# Side-chain replacements in a minibinder against Immunity protein 53

The starting design is a 76-residue minibinder that rests two helices against its target, Immunity protein 53 of a polymorphic toxin system. All structures and outcomes here are computed predictions, untested by experiment.

Target sequence: MSIELKNSEGLEFYFSNIGWAFYLNIAIEYGWKEKGTLPPEGWEGQWNGAYDISEGQLVSEADAKNMASALEAYLVDPNKINVAKAMAKEFEKVCIPVDVDENDREFLTEYISFAKKSEFRIW

Starting binder: MEETIKALKEMSKEHGLILEVDLYEKNGKEKAALTFKDKNGNELEDTIVNIFPDPEIARATMLRMYGFALVEVRNQ

Co-folded model of the target and the binder:
């Protein structure tokens, strides 16, 4: 299963479901402040700001930039591997096994570039 | 799922959070309503997750909401 991120320029970026959840939690540790997603087009009723479902909900430009900045801080942290391992232990405590990817710099750099460009939707 | 909820309640208590969970069914779908409160009873985060068809996503969502609640109580 994967999460597809698609911006208004038609650019796409992909995470695994668990990778998306993992790096959202990393971003929280590095200063991402939850704003909540905006509802998908045509949504009726209340919207809870979810990031972990694929309904076409919108991550605003400001929110996307905040996520990107947090992940930049993670990438330059000399302690990043220990932070990732600690987060994986929290995931394991809640019954989600995660393998730490110690070689995630290129992947995250590409996401950061994507997220700094514009708002995007989660499909 | 009960193991995940138990772990989140214990993790929450360790950091001055109170997690309340209501497991229920609506339109034949199992749901969990989570509310994170500070020690004074103020709501910090609440959410509703669908447990199926993907319990792993539900668990990840619960952990993310815990992460946000933790940041909020740390900033008090």
């Amino acid at each position: 299963m994967s999460i597809e991120l698609k911006n208004s320029e038609g650019l796409e970026f992909y995470f695994s479901n668990i990778g998306w959840a993992f790096y959202l939690n990393i971003a929280i540790e590095y200063g991402w402040k939850e704003k909540g997603t905006l509802p998908p087009e045509g949504w009726e009723g209340q919207w809870n700001g979810a990031y972990d479902i694929s309904e076409g909900q919108l991550v605003s430009e400001a929110d996307a930039k905040n996520m990107a900045s947090a992940l930049e801080a993670y990438l330059v942290d000399p302690n990043k591997i220990n932070v990732a391992k600690a987060m994986a232990k929290e995931f394991e405590k809640v019954c989600i096994p995660v393998d730490v990817d110690e070689n995630d710099r290129e992947f995250l750099t590409e996401y950061i570039s994507f997220a700094k460009k514009s708002e995007f939707r989660i499909w | 799922m009960e193991e995940t909820i138990k772990a989140l309640k214990e993790m929450s208590k360790e950091h001055g959070l109170i997690l309340e969970v209501d497991l229920y069914e609506k339109n034949g779908k199992e749901k969990a309503a989570l509310t994170f409160k500070d020690k004074n009873g103020n709501e910090l985060e609440d959410t509703i997750v669908n447990i199926f068809p993907d319990p792993e996503i539900a668990r990840a969502t619960m952990l993310r909401m815990y992460g946000f609640a933790l940041v909020e109580v740390r900033n008090q």

The binder's first helix lies along target Lys93, Val94 and Cys95. Its second helix sets Leu63 against target Glu90, Phe91 and Val94, and Phe68 against target Ile28, Trp32 and Glu34. Target Asp52 takes a hydrogen bond from binder Thr61 and a salt bridge from binder Arg64.

Each variant is built on and compared with the baseline, the best design so far.

## T35V and L63F

Predicted binding under T35V and L63F is greatly improved. Binder Phe63 keeps the leucine's partners and also reaches target Asn25 and Met87, while binder Arg74 gains a salt bridge to target Glu29. Position 35, on the second strand, makes no lasting target contact but could matter through the fold, so credit cannot be assigned. Both replacements enter the baseline.

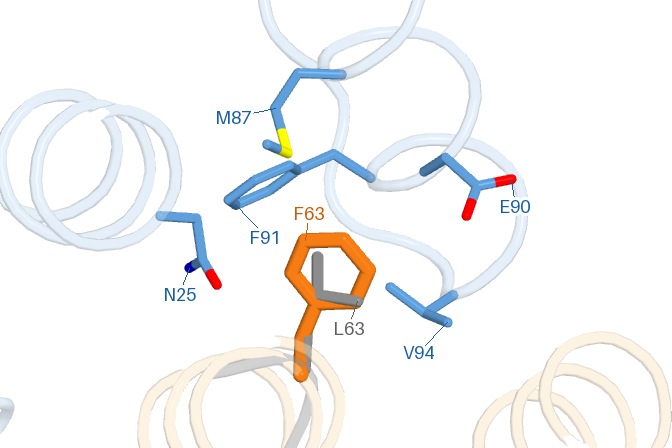
L63F, old side chain gray and new orange, with target Asn25, Met87, Glu90, Phe91 and Val94 in blue. In every panel, a dashed line is a polar contact in that particular model; the discussion ignores those that don't recur across predictions.

## E3W and L8W

With E3W and L8W, predicted affinity falls far below the baseline. In the first helix, Glu3 grazes target Cys95 and Leu8 rests on target Val94. Two tryptophans may be too bulky here, though the variant has no reliable placement to confirm this.

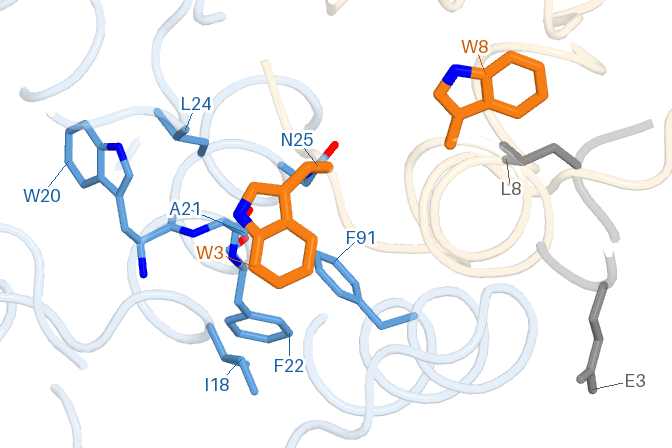
E3W and L8W overlaid on the baseline pose, near target Trp20, Ala21, Leu24 and Phe91.

## T4L and M11I

Introduced together, T4L and M11I are predicted to impair binding severely. Binder Thr4 hydrogen-bonds to the backbone of target Val94, and binder Met11 lies across target Glu90, Lys93 and Val94. The new pose is uncertain, but leucine lacks the hydroxyl and isoleucine lacks methionine's reach.

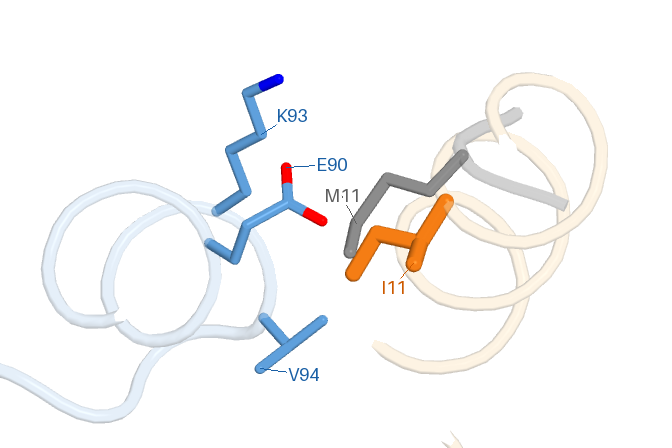
M11I overlaid on the baseline pose, with target Glu90, Lys93 and Val94.

## F63E and G67L

Modelled binding under F63E and G67L is greatly impaired, and the pose is unresolved. Glutamate would bring a charge against nonpolar target Met87, Phe91 and Val94. Leucine adds bulk where binder Gly67 skims target Asn25 and Ile28. Either could be responsible.

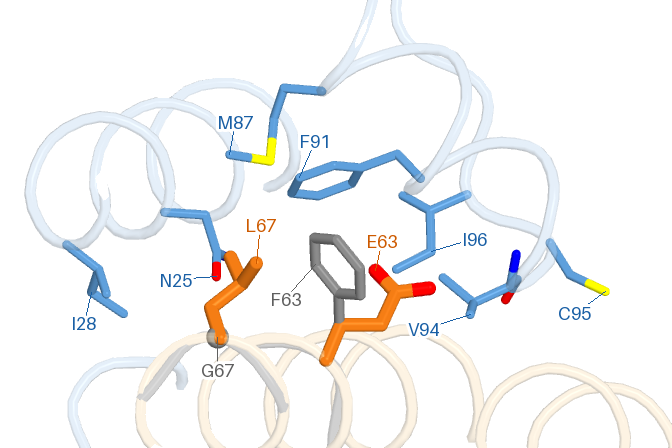
F63E and G67L overlaid on the baseline pose, with target Asn25, Ile28, Met87 and Phe91.

## R59Q and E72A

The variant carrying R59Q and E72A has far lower computed affinity than the baseline. Binder Arg59 leans on target Ile96, which a shorter glutamine might miss. Binder Glu72 has no persistent target partner. Without a dependable pose, the cause stays open.

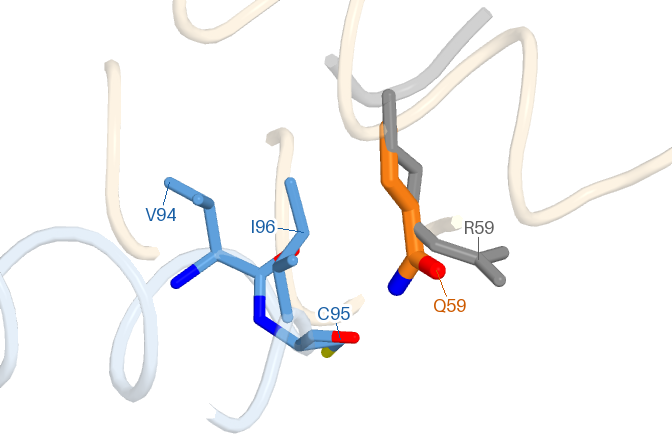
R59Q overlaid on the baseline pose, beside target Val94, Cys95 and Ile96.

## M11I and G67R

In this binder, M11I and G67R sharply weaken predicted binding. The first puts a branched side chain against target Glu90, Lys93 and Val94, and the second a long, charged one near target Asn25 and Ile28. No trustworthy pose shows how either fits.

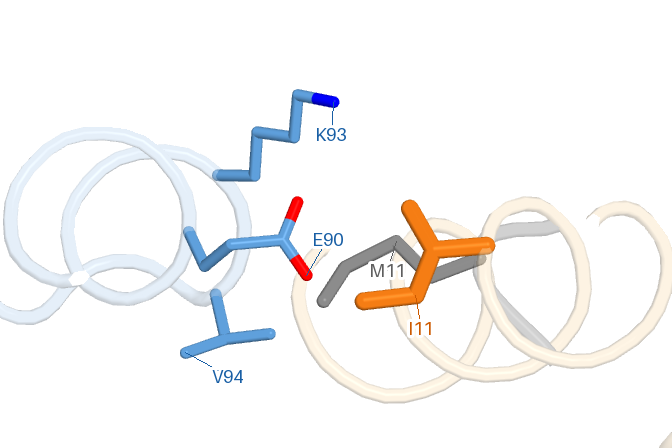
M11I superimposed on the baseline pose, facing target Glu90, Lys93 and Val94.

## A60L and Y66K

Binding under A60L and Y66K is expected to be much weaker. Binder Ala60 lightly touches target Ala21, Asp52 and Ile96, and binder Tyr66 brushes target Glu90. Lysine could in principle pair with that glutamate, but leucine may overfill the alanine's space. The variant's placement is uncertain.

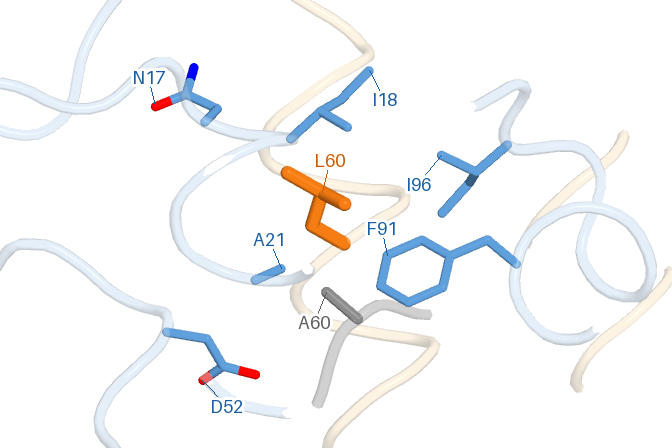
A60L among target Ala21, Asp52, Phe91 and Ile96.

## G67R

With G67R alone, predicted affinity drops far below the baseline. Unlike glycine, binder Arg67 forms a salt bridge with target Glu29 and contacts target Met87. However, binder Arg74 loses its own bridge to Glu29, and binder Met11 and Phe68 lose target Glu90 and Trp32, respectively. The new contacts seem to come at the expense of existing ones.

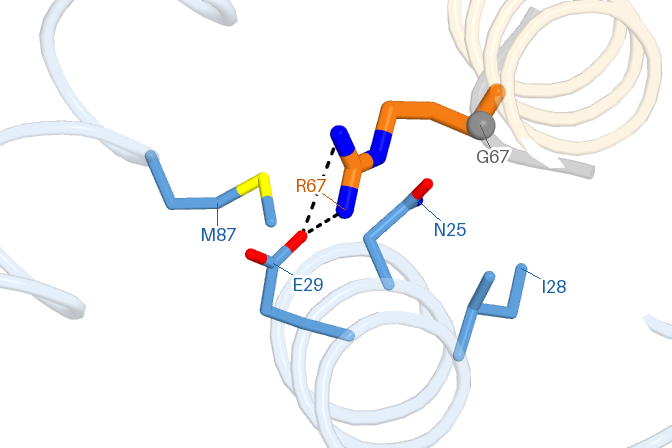
G67R with target Asn25, Ile28, Glu29 and Met87.

## G67I

On its own, G67I strongly impairs modelled binding and leaves no clear pose. A rigid, branched side chain may not fit where the binder's glycine passes target Asn25 and Ile28.

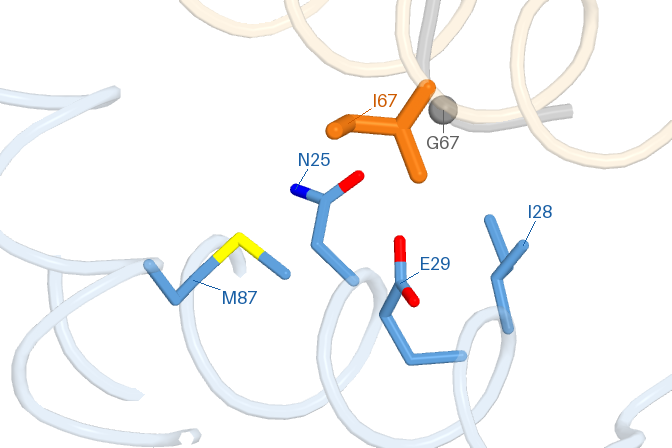
G67I with target Asn25, Ile28, Glu29 and Met87.

## M11I and A60F

Predicted binding under M11I and A60F is heavily impaired, with no settled pose. A ring at binder position 60 may crowd target Ala21 and Ile96, and isoleucine may lose the methionine's packing around target Lys93. M11I is never tried alone, so its share is unknown.

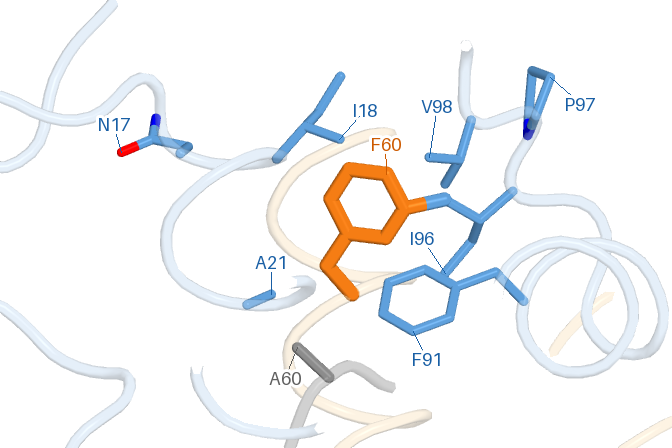
A60F among target Ile18, Ala21, Phe91 and Ile96.

## F63M

Variant F63M raises predicted affinity far above the baseline. Binder Met63 keeps target Glu90, Phe91 and Val94 but gives up Asn25 and Met87. Elsewhere, binder His15 gains a hydrogen bond to target Glu90, and binder Ala7 and Ala60 settle against target Lys93 and Asp52, respectively.

A flexible side chain may let both helices seat better. The original leucine had the same partners, so those contacts alone do not explain the gain. F63M is carried forward.

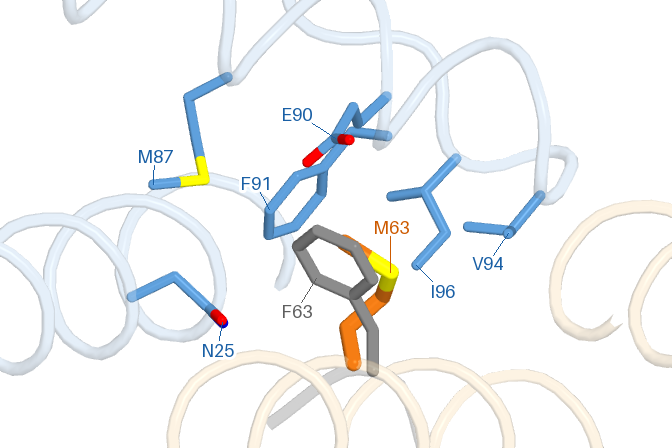
F63M with target Asn25, Met87, Glu90, Phe91 and Val94.

## M63Y and R64H

Together, M63Y and R64H greatly impair computed binding, and the pose becomes unreliable. Binder Arg64 forms salt bridges with target Glu34 and Asp52, which a short, mostly neutral histidine is unlikely to keep. Tyrosine also brings bulk and a hydroxyl toward target Phe91 and Val94.

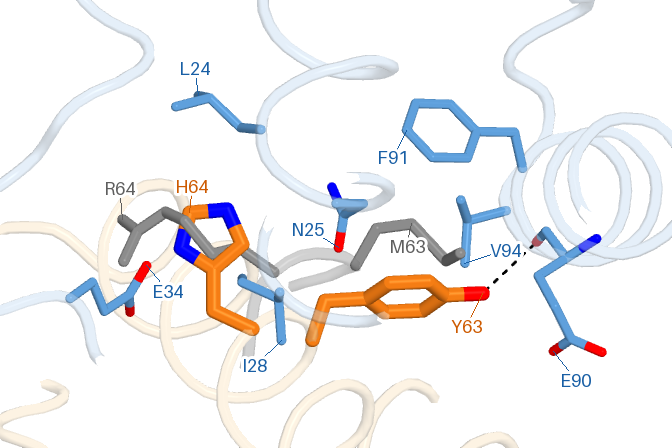
M63Y and R64H with target Leu24, Ile28, Glu34, Phe91 and Val94.

## N50Q

Predicted binding under N50Q is essentially preserved. Neither amide, on the binder's third strand, makes sustained contact with the target. The baseline keeps Asn50.

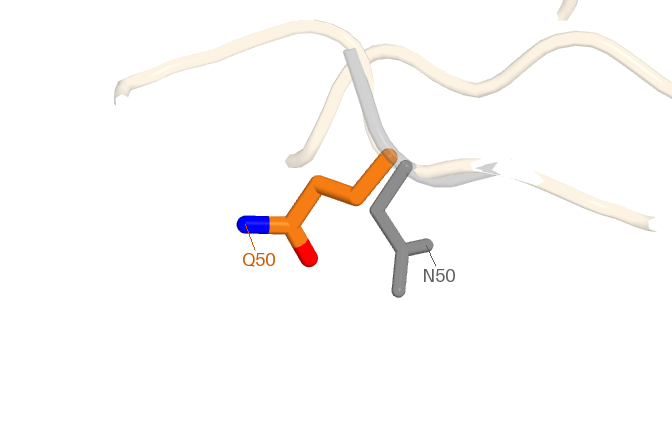
N50Q, with no target residue near enough to draw.

## F68E and V71L

With F68E and V71L, modelled affinity is far below the baseline. Both positions still touch target Ile28, but binder Glu68 loses target Trp32 and sits near target Glu34, where like charges probably repel. The hydrogen bond from binder His15 also disappears. The leucine's contribution is not isolated.

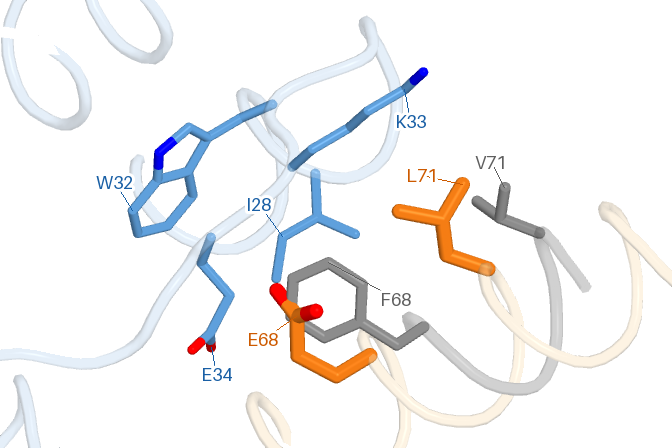
F68E and V71L with target Ile28, Trp32, Lys33 and Glu34.

## I48R

When introduced into this binder, I48R severely impairs predicted binding and leaves its placement unclear. Binder Ile48, on the third strand, has no stable target contact, so the interface offers no explanation. A charge here may disturb the binder's own core.

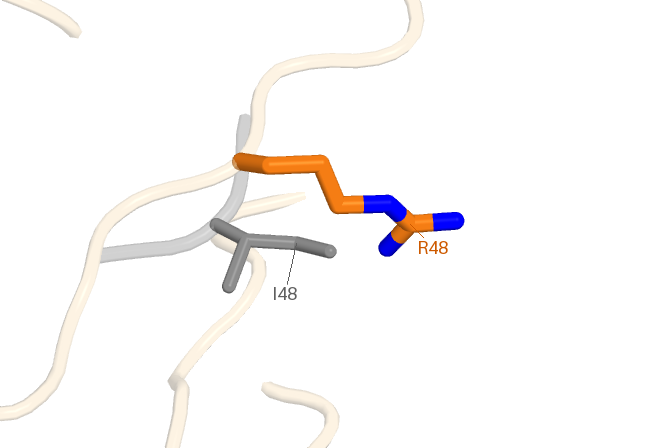
I48R overlaid on the baseline pose, with no target residue in drawing range.

## R64F

Computed binding under R64F is greatly impaired, with no dependable pose. Phenylalanine might mimic the arginine's packing against target Trp32, but cannot form its salt bridges to target Glu34 and Asp52. This suggests that the acidic patch needs a positive partner.

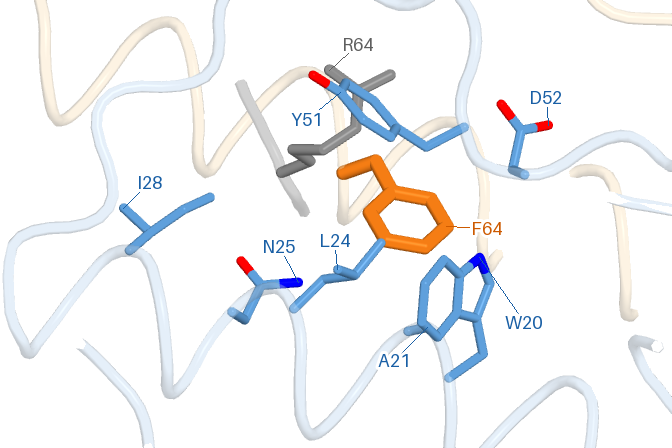
R64F among target Leu24, Ile28, Tyr51 and Asp52.

## A7I and F68I

The variant with A7I and F68I roughly matches the baseline in predicted affinity. Binder Ile68 keeps target Ile28 and Glu34 without reaching Trp32, so the ring appears dispensable. Binder Ile7 keeps target Lys93, while much of the first helix's hold on target Val94 is lost, including the hydrogen bond. The contacts do not explain why this costs so little. Neither replacement is kept.

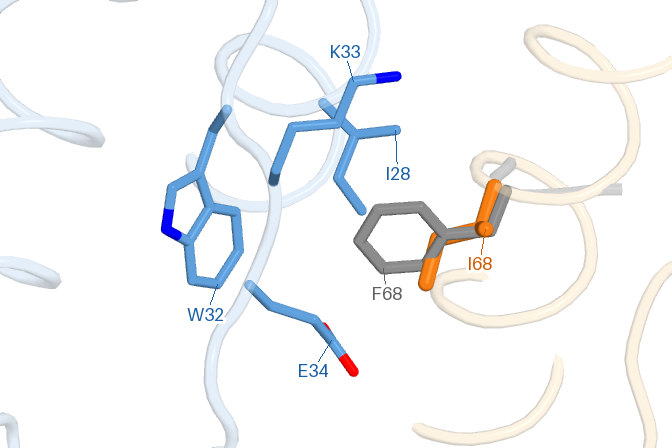
F68I with target Ile28, Trp32, Lys33 and Glu34.

## A60V and Y66N

Combined, A60V and Y66N are expected to weaken binding greatly. Valine may crowd the spot where binder Ala60 meets target Asp52, and asparagine is probably too short to keep binder Tyr66's hydrogen bond to target Glu90. The pose is too uncertain to check either idea.

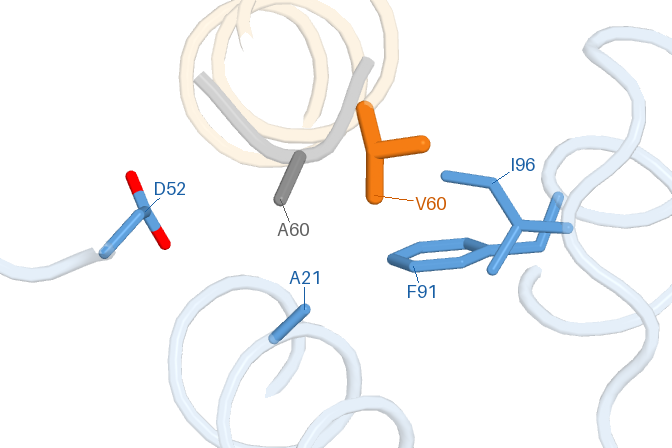
A60V overlaid on the baseline pose, with target Ala21, Asp52, Phe91 and Ile96.

## G67R and F68K

Predicted binding under G67R and F68K is improved. Where glycine made only glancing contact, binder Arg67 forms salt bridges with target Glu29 and Glu90, hydrogen-bonds to Asn25 and lies against Ile28 and Met87. Binder Lys68 gives up target Trp32, keeps Ile28 and adds a salt bridge to Glu34. Binder His15 loses its hydrogen bond.

G67R alone fared much worse when the binder carried Phe63, which also touched target Asn25 and Met87. Met63 may free that space, Lys68 may supply the benefit, or both may contribute. Both replacements are kept.

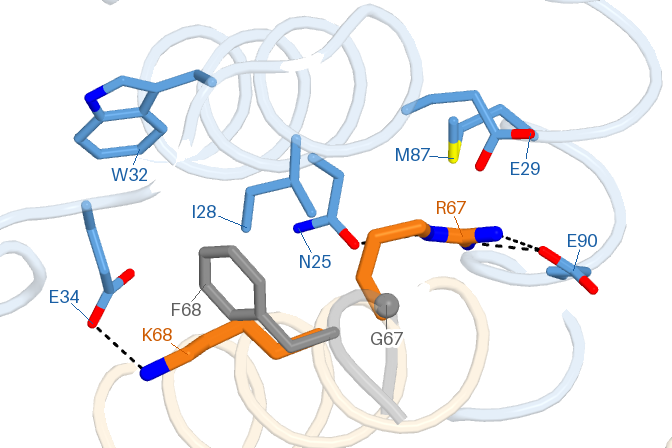
G67R and F68K with target Asn25, Ile28, Glu29, Glu34, Met87 and Glu90.

## The resulting design

The best design carries T35V, L63M, G67R and F68K. It is predicted to bind far better than the starting design, with a confidently modelled interface.

Final binder: MEETIKALKEMSKEHGLILEVDLYEKNGKEKAALVFKDKNGNELEDTIVNIFPDPEIARATMMRMYRKALVEVRNQ

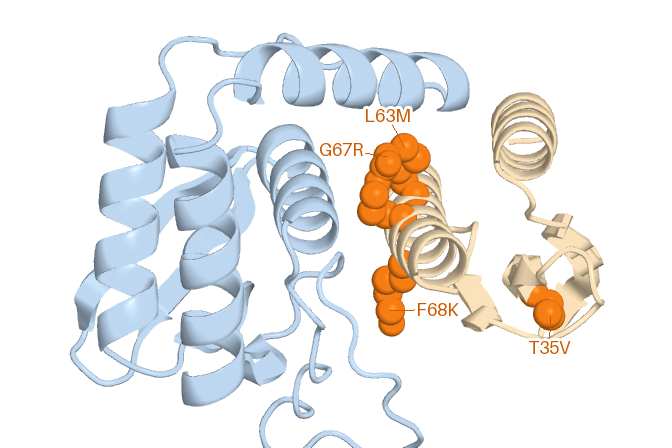
The final complex, target pale blue and binder pale orange, with side chains that differ from the start as orange spheres.

## What this target wants

The predictions favor a helix that combines nonpolar packing with long, positive side chains. At binder position 63, flexible methionine does best of those tried against target Phe91 and Val94. Binder Arg64, Arg67, Lys68 and Arg74 meet the acidic surface of target Glu29, Glu34, Asp52 and Glu90, although Arg67 is favored only in the design that also has Met63 and Lys68. Binder Thr61 and Tyr66 add hydrogen bonds, while Thr4, Ala7, Leu8 and Met11 on the first helix cover target Val94.

Single replacements argue against phenylalanine at binder position 64, isoleucine at 67 and arginine at the noncontacting position 48. Paired replacements suggest, less firmly, keeping Ala60 small and avoiding acidic residues at 63 or 68, tryptophans at 3 and 8, and isoleucine at 11.